# Substitutions in a nanobody against the ribonuclease P protein

The nanobody covers a patch of the ribonuclease P protein component from Pseudomonadota where aromatic side chains on a helix lie beside aliphatic ones on a sheet. Arginines and a lysine surround this nonpolar surface. All structures and binding effects described here come from computation, and none has been measured in a laboratory.

Target sequence: MTATGPFRRRQRLLDGTDFRRVFQQSDPPRSSDAYLTLLARPDNGLGWPRIGLAIGRKVTLRAVGRNRIKRLARESFRAEQAALPPLDVVVLARPAAAAADNATLWASLARNWKRLRQRCGQSSSSPSESTATS

Starting nanobody: QVQLQESGGGSVQPGGSLTLSCAASGYIDDIFIMGWFRQAPGKENEGVAAILIDDGRTTYADSVKGRFTISRDNAKDTVYLRMNSLKPEDTAIYYCASLTDRPDTGDVYRYWGQGTQVTVSS

Predicted structure:
């Protein structure tokens, strides 16, 4: 089986209903660091994960800066999606993310995906080998 | 430490309208979502509407789409819920809520207002 196909539009949060359900949870699974916060709704009923981005002007006034962060978040999601359970995730960025370079943001995304998987994952899957590098 | 104060609740006949408001104060700069939830007696809390503070995107429960509108003022510290075409099943305590991402703790906090009663009956 392959999970490496093109990024399908159904893997985005298509309307605000999905981030409302993430918001409605009393204790949503989450992971954050100095750059980013990932907030999740597990068991979305779809069988595949979805991503939404809440990266607005309080992060940076420059649209190119916001678009850079959004692009990295989507690319990292594409790389992670085979390992993710069927969850909806909202990605929030902090002002420090606008000043960070791409390598720093990529490392932050990777750490946050790993921690979020640990908090939302099902133990039914049998990962071949986990990498210990963050 | 965000304080939320709802107002605008009351009684109205079916088909009527009300506008709720929620004023946020305190540590409001870290709020990224505000919204409205409701709870009828003996029922679970239902998310009604939410707005992303930075870009203004909105979401609605299917039961209120086309009838309710969430909005905020230019100062971003007050949100409104305009409720049109009200039905008896909209009767509930309506709570304003916010979601705040605190960089100093790395945690996400939810704050609730005290609630305002909306009653739709003849």
């Amino acid at each position: 089986m392959t999970a490496t196909g093109p990024f399908r539009r159904r893997q985005r949060l298509l309307d605000g209903t999905d981030f409302r359900r993430v918001f409605q949870q009393s204790d949503p699974p989450r992971s954050s660091d100095a750059y980013l916060t990932l907030l999740a709704r597990p068991d979305n009923g779809l069988g595949w994960p979805r991503i939404g981005l809440a990266i607005g002007r309080k992060v940076t006034l420059r649209a190119v800066g916001r678009n850079r962060i959004k692009r990295l978040a989507r690319e990292s999601f594409r790389a992670e999606q085979a390992a993710l359970p069927p969850l909806d995730v909202v990605v929030l960025a902090r002002p420090a993310a606008a000043a960070a370079d791409n390598a720093t943001l990529w490392a932050s995304l990777a750490r946050n995906w790993k921690r979020l998987r640990q908090r939302c994952g099902q133990s039914s899957s049998s990962p071949s080998e986990s990498t210990a590098t963050s | 430490q965000v304080q939320l104060q709802e107002s605008g609740g009351g009684s109205v006949q079916p088909g009527g309208s009300l506008t709720l408001s929620c004023a946020a104060s305190g540590y409001i700069d870290d709020i990224f979502i505000m919204g409205w939830f409701r709870q009828a007696p003996g029922k679970e809390n239902e998310g009604v509407a939410a707005i992303l503070i930075d870009d203004g995107r909105t979401t609605y429960a299917d039961s209120v789409k086309g009838r309710f509108t969430i909005s905020r003022d230019n100062a971003k510290d007050t949100v409104y819920l305009r409720m049109n075409s009200l039905k008896p099943e909209d009767t509930a305590i309506y709570y304003c809520a916010s979601l705040t991402d605190r960089p100093d703790t790395g945690d996400v906090y939810r704050y609730w207002g005290q609630g305002t009663q909306v009653t739709v009956s003849s």

Numbering runs sequentially along each chain and follows no antibody scheme. In the starting model, binder Ile33, Phe37, Ala50, Ala97 and Leu99 gather around target Phe23, while binder Leu52 meets target Phe19 and binder Phe32 meets target Leu92. Each mutant is built from and compared with the reference, meaning the best design so far.

## D101H

D101H, in CDR3, scores above the starting design. The aspartate forms a hydrogen bond with target Thr37 and a salt bridge with target Arg94. Histidine gives up the bridge, keeps the hydrogen bond and lays its ring against target Thr37 and Leu92. A polar ring that also covers the sheet seems to outweigh the lost charge pair. This mutant becomes the reference.

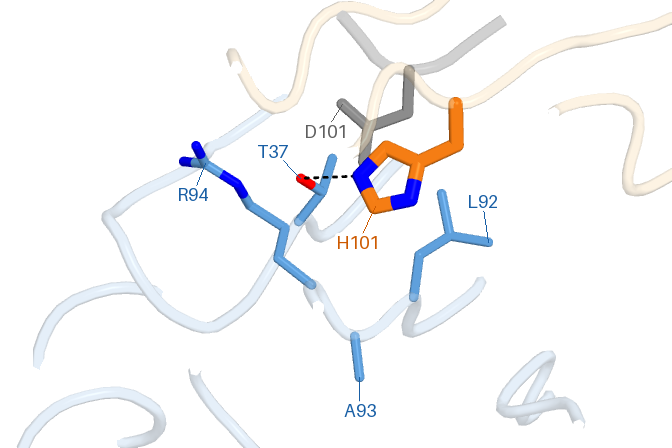
D101H with target Thr37, Leu92, Ala93 and Arg94, showing the old side chain in gray, the new one in orange and target residues in blue. Only one of the repeated predictions is pictured each time, with dashes for its possible hydrogen bonds; the text goes by what most predictions agree on, which may be fewer bonds.

## G35N/D107N

G35N/D107N scores far below the reference. Binder Gly35 grazes target Phe23, whereas binder Asp107 has no stable partner in the reference. The mutant cannot be placed reliably, so its contacts are unknown. Asparagine at 35 may crowd the target's ring, though the two substitutions are not separated.

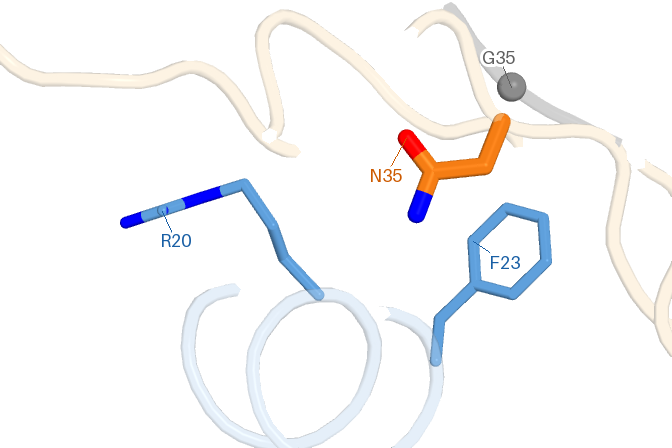
G35N laid onto the earlier design's pose, beside target Arg20 and Phe23.

## L52N/L99I

The L52N/L99I pair is far inferior by the score. Binder Leu52 rests against target Phe19 and binder Leu99 against target Phe23, so both aromatic contacts are altered at once. No dependable complex emerges. Asparagine brings a polar amide to a nonpolar site and isoleucine branches closer to the backbone; either could spoil the fit.

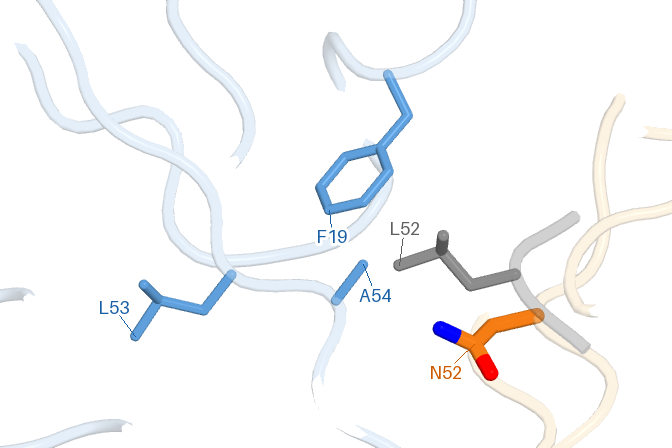
L52N with target Phe19, Leu53 and Ala54.

## R57K/S98R/R110L

With R57K/S98R/R110L, the design scores far below the reference. Binder Arg57 touches target Phe19 and hydrogen-bonds to the backbone of target Leu53, while binder Arg110 bonds to the target backbone at Phe23, Gln25 and Ser26. Leucine's side chain cannot donate such bonds, lysine lacks the flat guanidinium group, and arginine at 98 adds bulk near target Phe23. Any of these could matter, as the mutant's placement is uncertain.

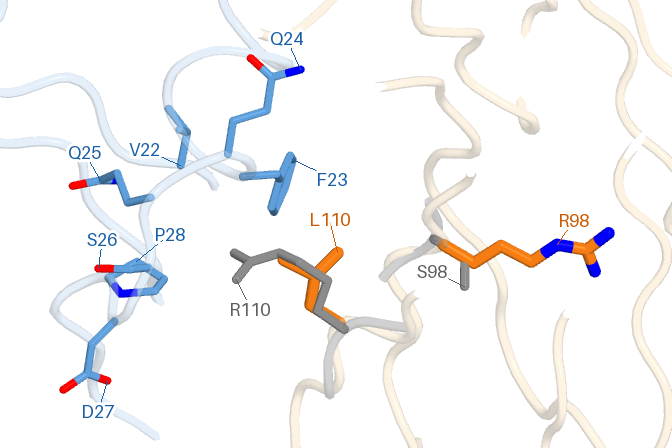
R110L and S98R beside the target stretch from Val22 to Pro28.

## D30S/I53L/L99I

D30S/I53L/L99I is inferior by the score. In the reference, binder Asp30 only brushes target Lys58 and binder Ile53 has no lasting contact, leaving Leu99, against target Phe23, as the most engaged of the three. Its replacement by isoleucine is again a suspect, but there is no trustworthy model of the complex to check this against.

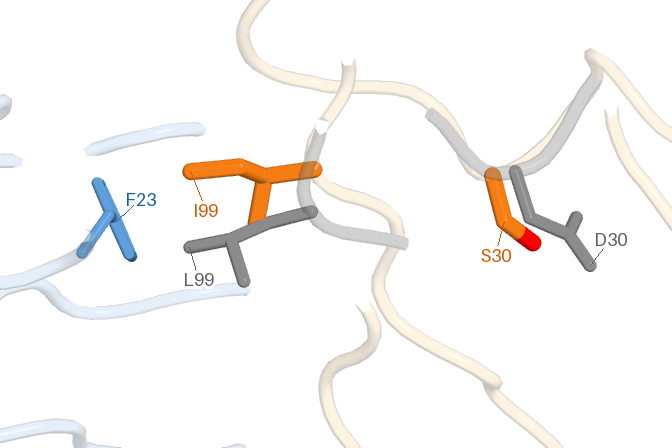
L99I and D30S, with target Phe23.

## D104V/R110Y

The D104V/R110Y mutant scores below the reference. Binder Asp104 has a backbone hydrogen bond to target Arg94 that disappears with valine, perhaps because the loop shifts. Binder Tyr110 still bonds to the target backbone at Phe23 and Gln25 and adds contact with target Pro28, but loses arginine's bond to target Ser26. The added ring contact apparently does not make up for these losses.

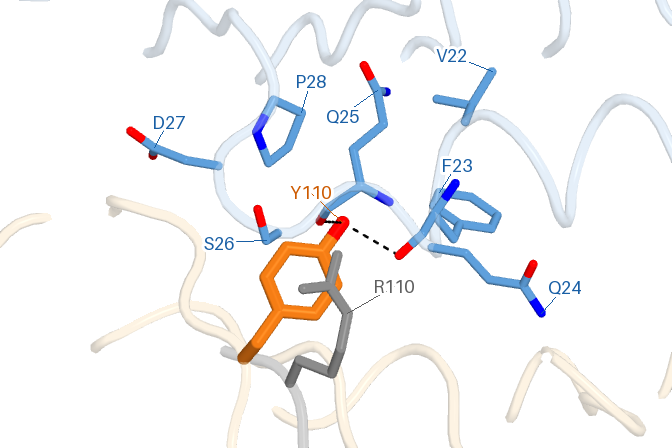
R110Y along target residues Val22 to Pro28.

## G35M/A97V/V108D

By the score, G35M/A97V/V108D is far inferior. Binder Gly35 and Ala97 both border target Phe23, and enlarging them could fill the space its ring needs. Binder Val108 leans on target Leu39, an unpromising neighbor for a carboxylate. Both explanations rest on the reference, since the mutant has no reliable pose.

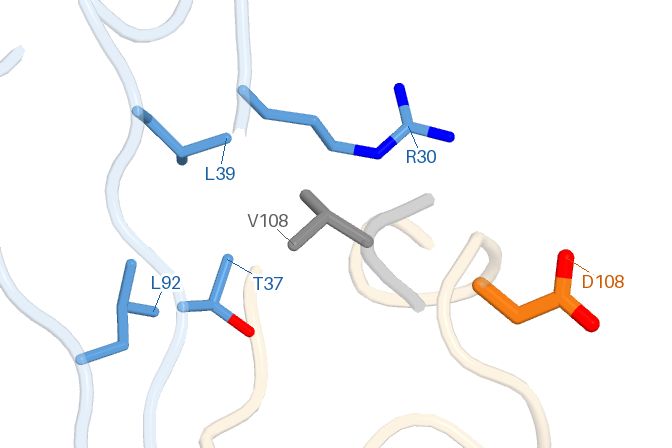
V108D with target Arg30, Thr37, Leu39 and Leu92.

## R57S/D104R

R57S/D104R scores below the reference. Serine at binder position 57 loses both the contact with target Phe19 and the bond to the backbone of target Leu53, probably for lack of reach. Binder Arg104 no longer holds target Arg94, whose like charge may repel it. Either loss could account for the result.

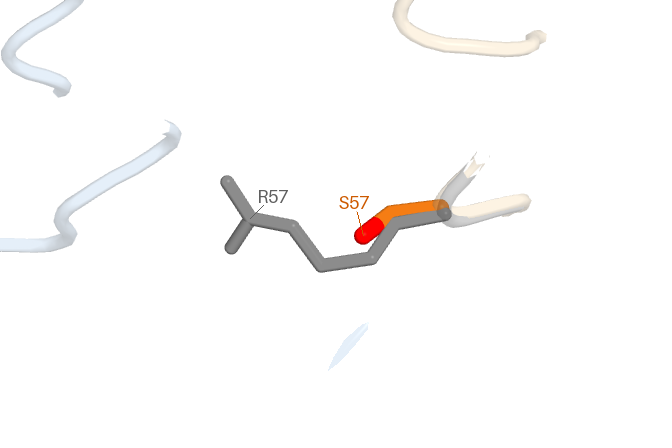
R57S with the old binder laid onto the new pose and no target residue near enough to draw.

## F32W/T105D/D107E

Combining F32W/T105D/D107E gives a mutant that is inferior by the score. Binder Trp32 extends phenylalanine's contacts with target Leu39 and Leu92 to Ala54 and Val90. Binder Glu107 forms a salt bridge with target Arg30, and binder Asp105 stays peripheral. Elsewhere, binder Asp54 loses its bond to the backbone of target Arg57, and binder Arg110 stops resting against target Ser26. This mixture of gains and losses does not clearly explain the decline.

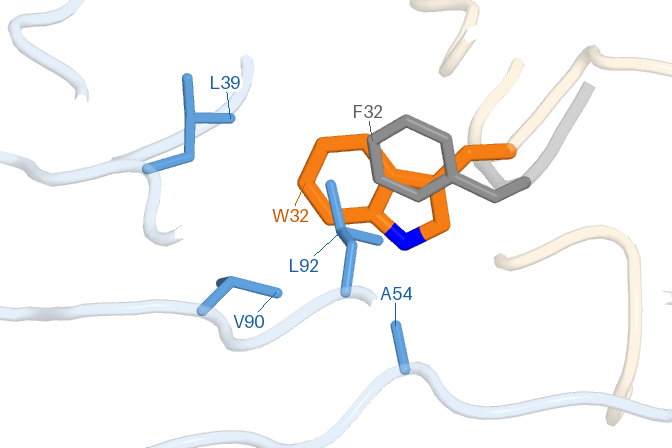
F32W with target Leu39, Ala54, Val90 and Leu92.

## I33Y

I33Y on its own scores below the reference. The isoleucine touches both target Phe19 and Phe23. Tyrosine keeps the latter and adds a hydrogen bond to target Gln24, but lets go of Phe19, and binder Asp54 loses its bond to the target backbone. An aliphatic side chain seems to fit these two rings better than a long, rigid phenol.

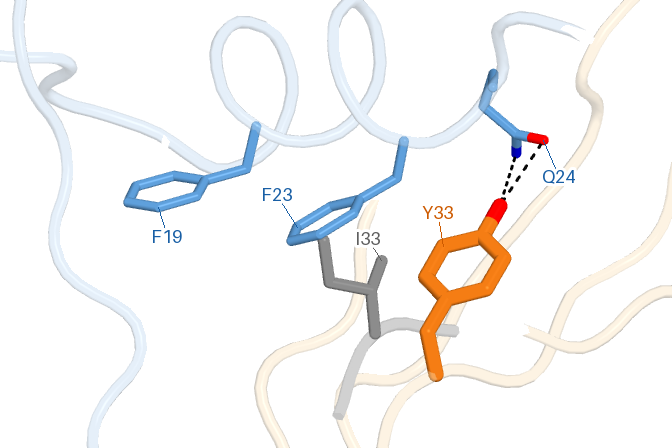
I33Y with target Phe19, Phe23 and Gln24.

## G35Y

The single substitution G35Y is far inferior by the score. As with asparagine and methionine here, no convincing complex is predicted, and this time position 35 alone is responsible. Although the glycine hardly contacts target Phe23, its lack of a side chain probably leaves room for that ring.

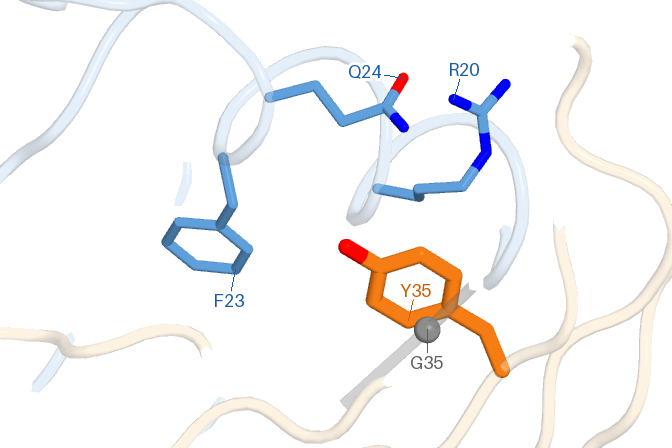
G35Y with target Arg20, Phe23 and Gln24.

## P103E/D107E

P103E/D107E is superior by the score. Binder Glu103 preserves proline's backbone hydrogen bond to target Arg94 and its contact with target Pro95, and also reaches target Lys58. Binder Glu107, like the aspartate before it, has no consistent partner, while binder Gly47 gains a backbone bond to target Arg20. Extra negative charge may suit this basic rim, though neither substitution is tested alone. Both join D101H in the reference.

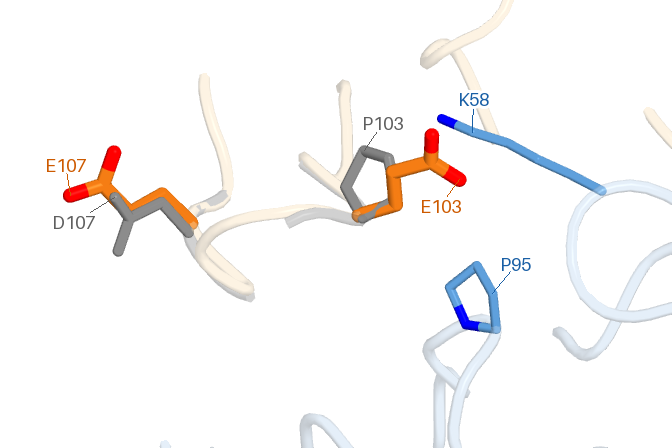
P103E and D107E, with target Lys58 and Pro95.

## R57A/T105E

R57A/T105E scores far below the updated reference. Alanine removes the long side chain that links binder position 57 to target Phe19 and Leu53, whereas binder Thr105 merely skims target Arg94. The missing arginine is the likelier cause, in line with the lysine and serine mutants, but the new arrangement is too uncertain to inspect.

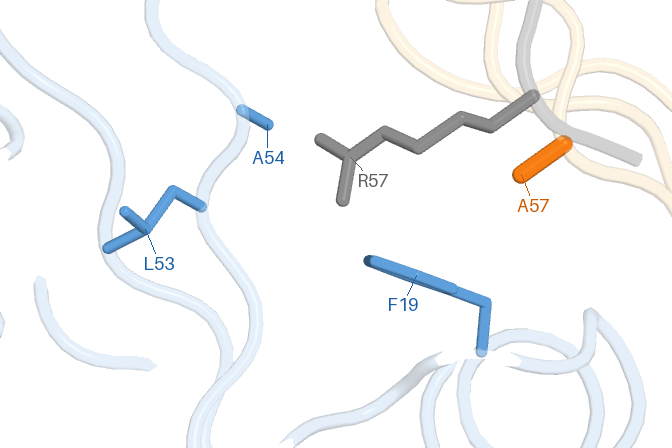
R57A with target Phe19, Leu53 and Ala54.

## L52E/T105P

L52E/T105P proves far inferior by the score. Glutamate puts a charge where binder Leu52 covers target Phe19, and proline at 105 restricts the CDR3 backbone. Without a credible pose the effects cannot be told apart, although this and the asparagine mutant both fit a preference for a nonpolar residue at 52.

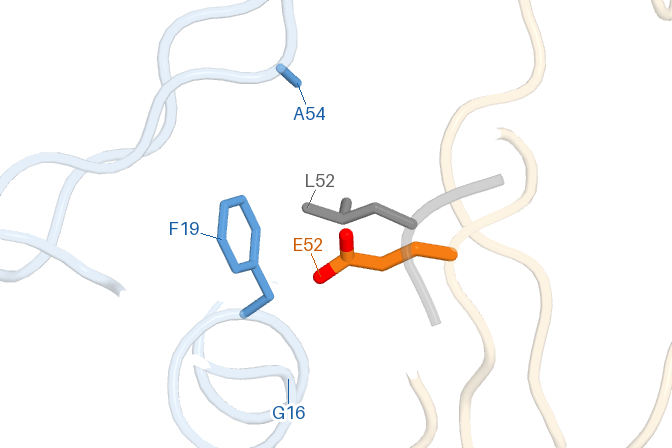
L52E with target Gly16, Phe19 and Ala54.

## A50Y/D54S/E103D

The triple mutant A50Y/D54S/E103D scores far below the reference. Binder Ala50 sits against target Phe23, where tyrosine may be too large. Serine could also forfeit binder Asp54's contacts with target Gly56 and Arg57, and the shorter acid at 103 might not reach target Lys58. These remain possibilities, because the mutant's position on the target is unresolved.

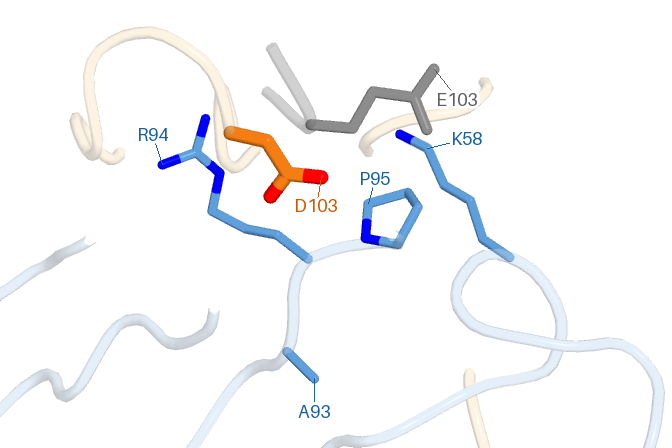
E103D laid onto the earlier design's pose, with target Lys58, Ala93, Arg94 and Pro95.

## F32W

F32W alone scores about level with the reference. Binder Phe32 here contacts target Leu92, and tryptophan spreads over target Leu39, Ala54 and Val90 as well. Meanwhile, binder Thr59 loses its hold on target Gly16, and binder Arg110 drops a bond to the backbone of target Gln24. The gains and losses may cancel, and the reference keeps phenylalanine.

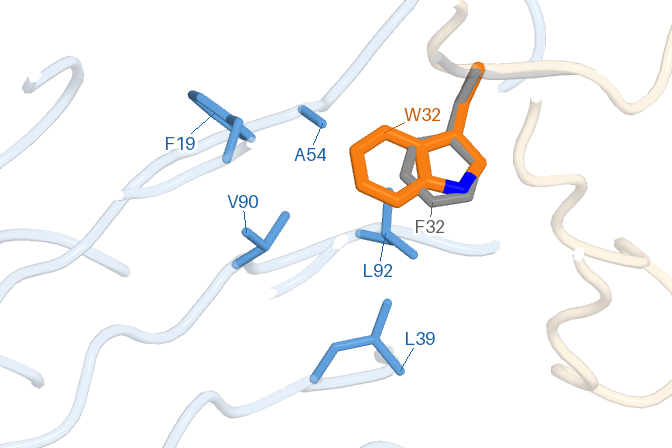
F32W with target Phe19, Leu39, Ala54, Val90 and Leu92.

## I33M/R57T/H101F

I33M/R57T/H101F comes out inferior by the score. Binder Met33 reaches both target Phe19 and Phe23. Binder Phe101 covers target Thr37, Leu92, Ala93 and Arg94 but cannot make histidine's hydrogen bond. Binder Thr57 only grazes target Phe19 and loses the bond to target Leu53, and binder Asp54 loses its bond too. Trading hydrogen bonds for nonpolar contact appears unfavorable in this combination.

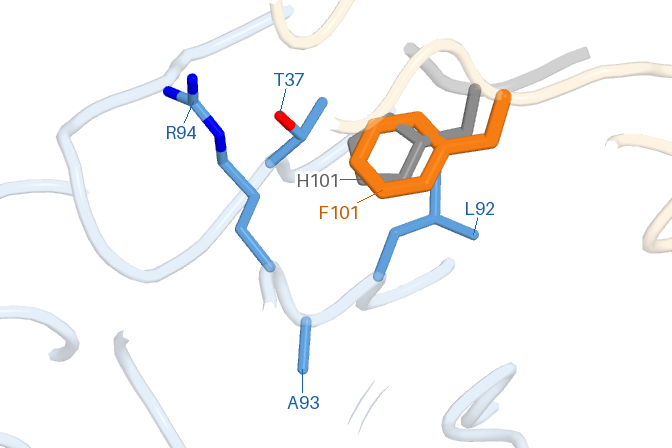
H101F with target Thr37, Leu92, Ala93 and Arg94.

## F32W/L99M/T100I

F32W/L99M/T100I scores above the reference. Binder Trp32 now spans from target Phe19 on the helix to Leu39, Ala54, Val90 and Leu92. Binder Met99 keeps leucine's contact with target Phe23, binder Ile100 stays clear of the target as threonine does, and binder Asn45 gains a backbone bond to target Gln24. Since F32W alone is neutral, the gain seems to need at least one of its companions. Flexible methionine may settle around the ring more easily, or isoleucine at 100 may reshape the loop. All three substitutions are kept.

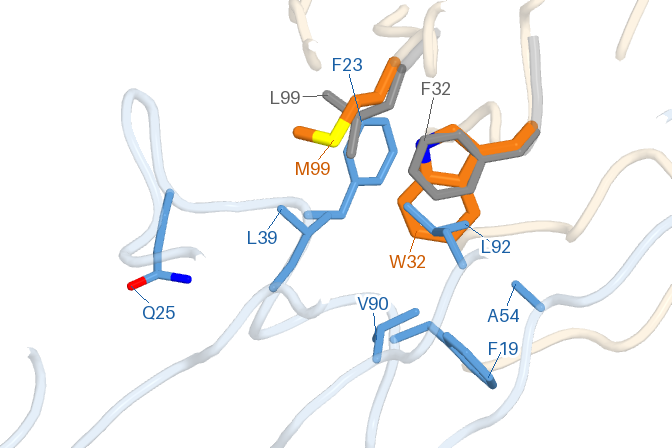
F32W and L99M with target Phe19, Phe23, Gln25, Leu39, Ala54, Val90 and Leu92.

## The resulting design and what the predictions favor

The best design carries F32W/L99M/T100I/D101H/P103E/D107E and scores far above the start. Its interface is predicted with moderate confidence.

Final nanobody: QVQLQESGGGSVQPGGSLTLSCAASGYIDDIWIMGWFRQAPGKENEGVAAILIDDGRTTYADSVKGRFTISRDNAKDTVYLRMNSLKPEDTAIYYCASMIHREDTGEVYRYWGQGTQVTVSS

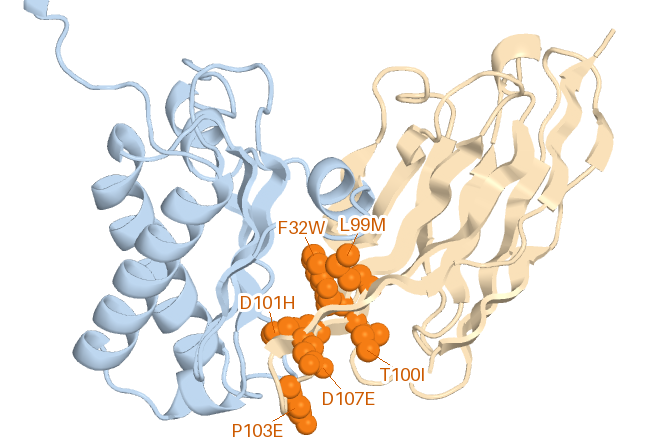
The whole final complex, with the target in pale blue, the binder in pale orange and side chains that differ from the start as orange spheres.

The predictions favor a nonpolar pocket for target Phe23, with small binder residues at 35, 50 and 97 leaving space, and Ile33, Phe37 and methionine or leucine at 99 forming the walls. Target Phe19 is best served by binder Leu52 and Arg57. On the neighboring sheet, binder Val108 and an aromatic residue at 32 cover the leucines, although tryptophan accompanies a gain only in combination.

Around this core, the models prefer long hydrogen-bond donors at binder 57 and 110, where arginines reach the target backbone. Histidine at 101, which both covers and bonds to target Thr37, is the one gain traced to a single substitution. Binder Glu103 and Asp104 suit the basic edge by target Arg94.

The clearest things to avoid for predicted binding are bulk at binder 35 and tyrosine at 33. Combined substitutions argue more tentatively against larger residues at 50 or 97, polar ones at 52 or 108, isoleucine at 99, and replacing binder Arg57, Asp104 or Arg110.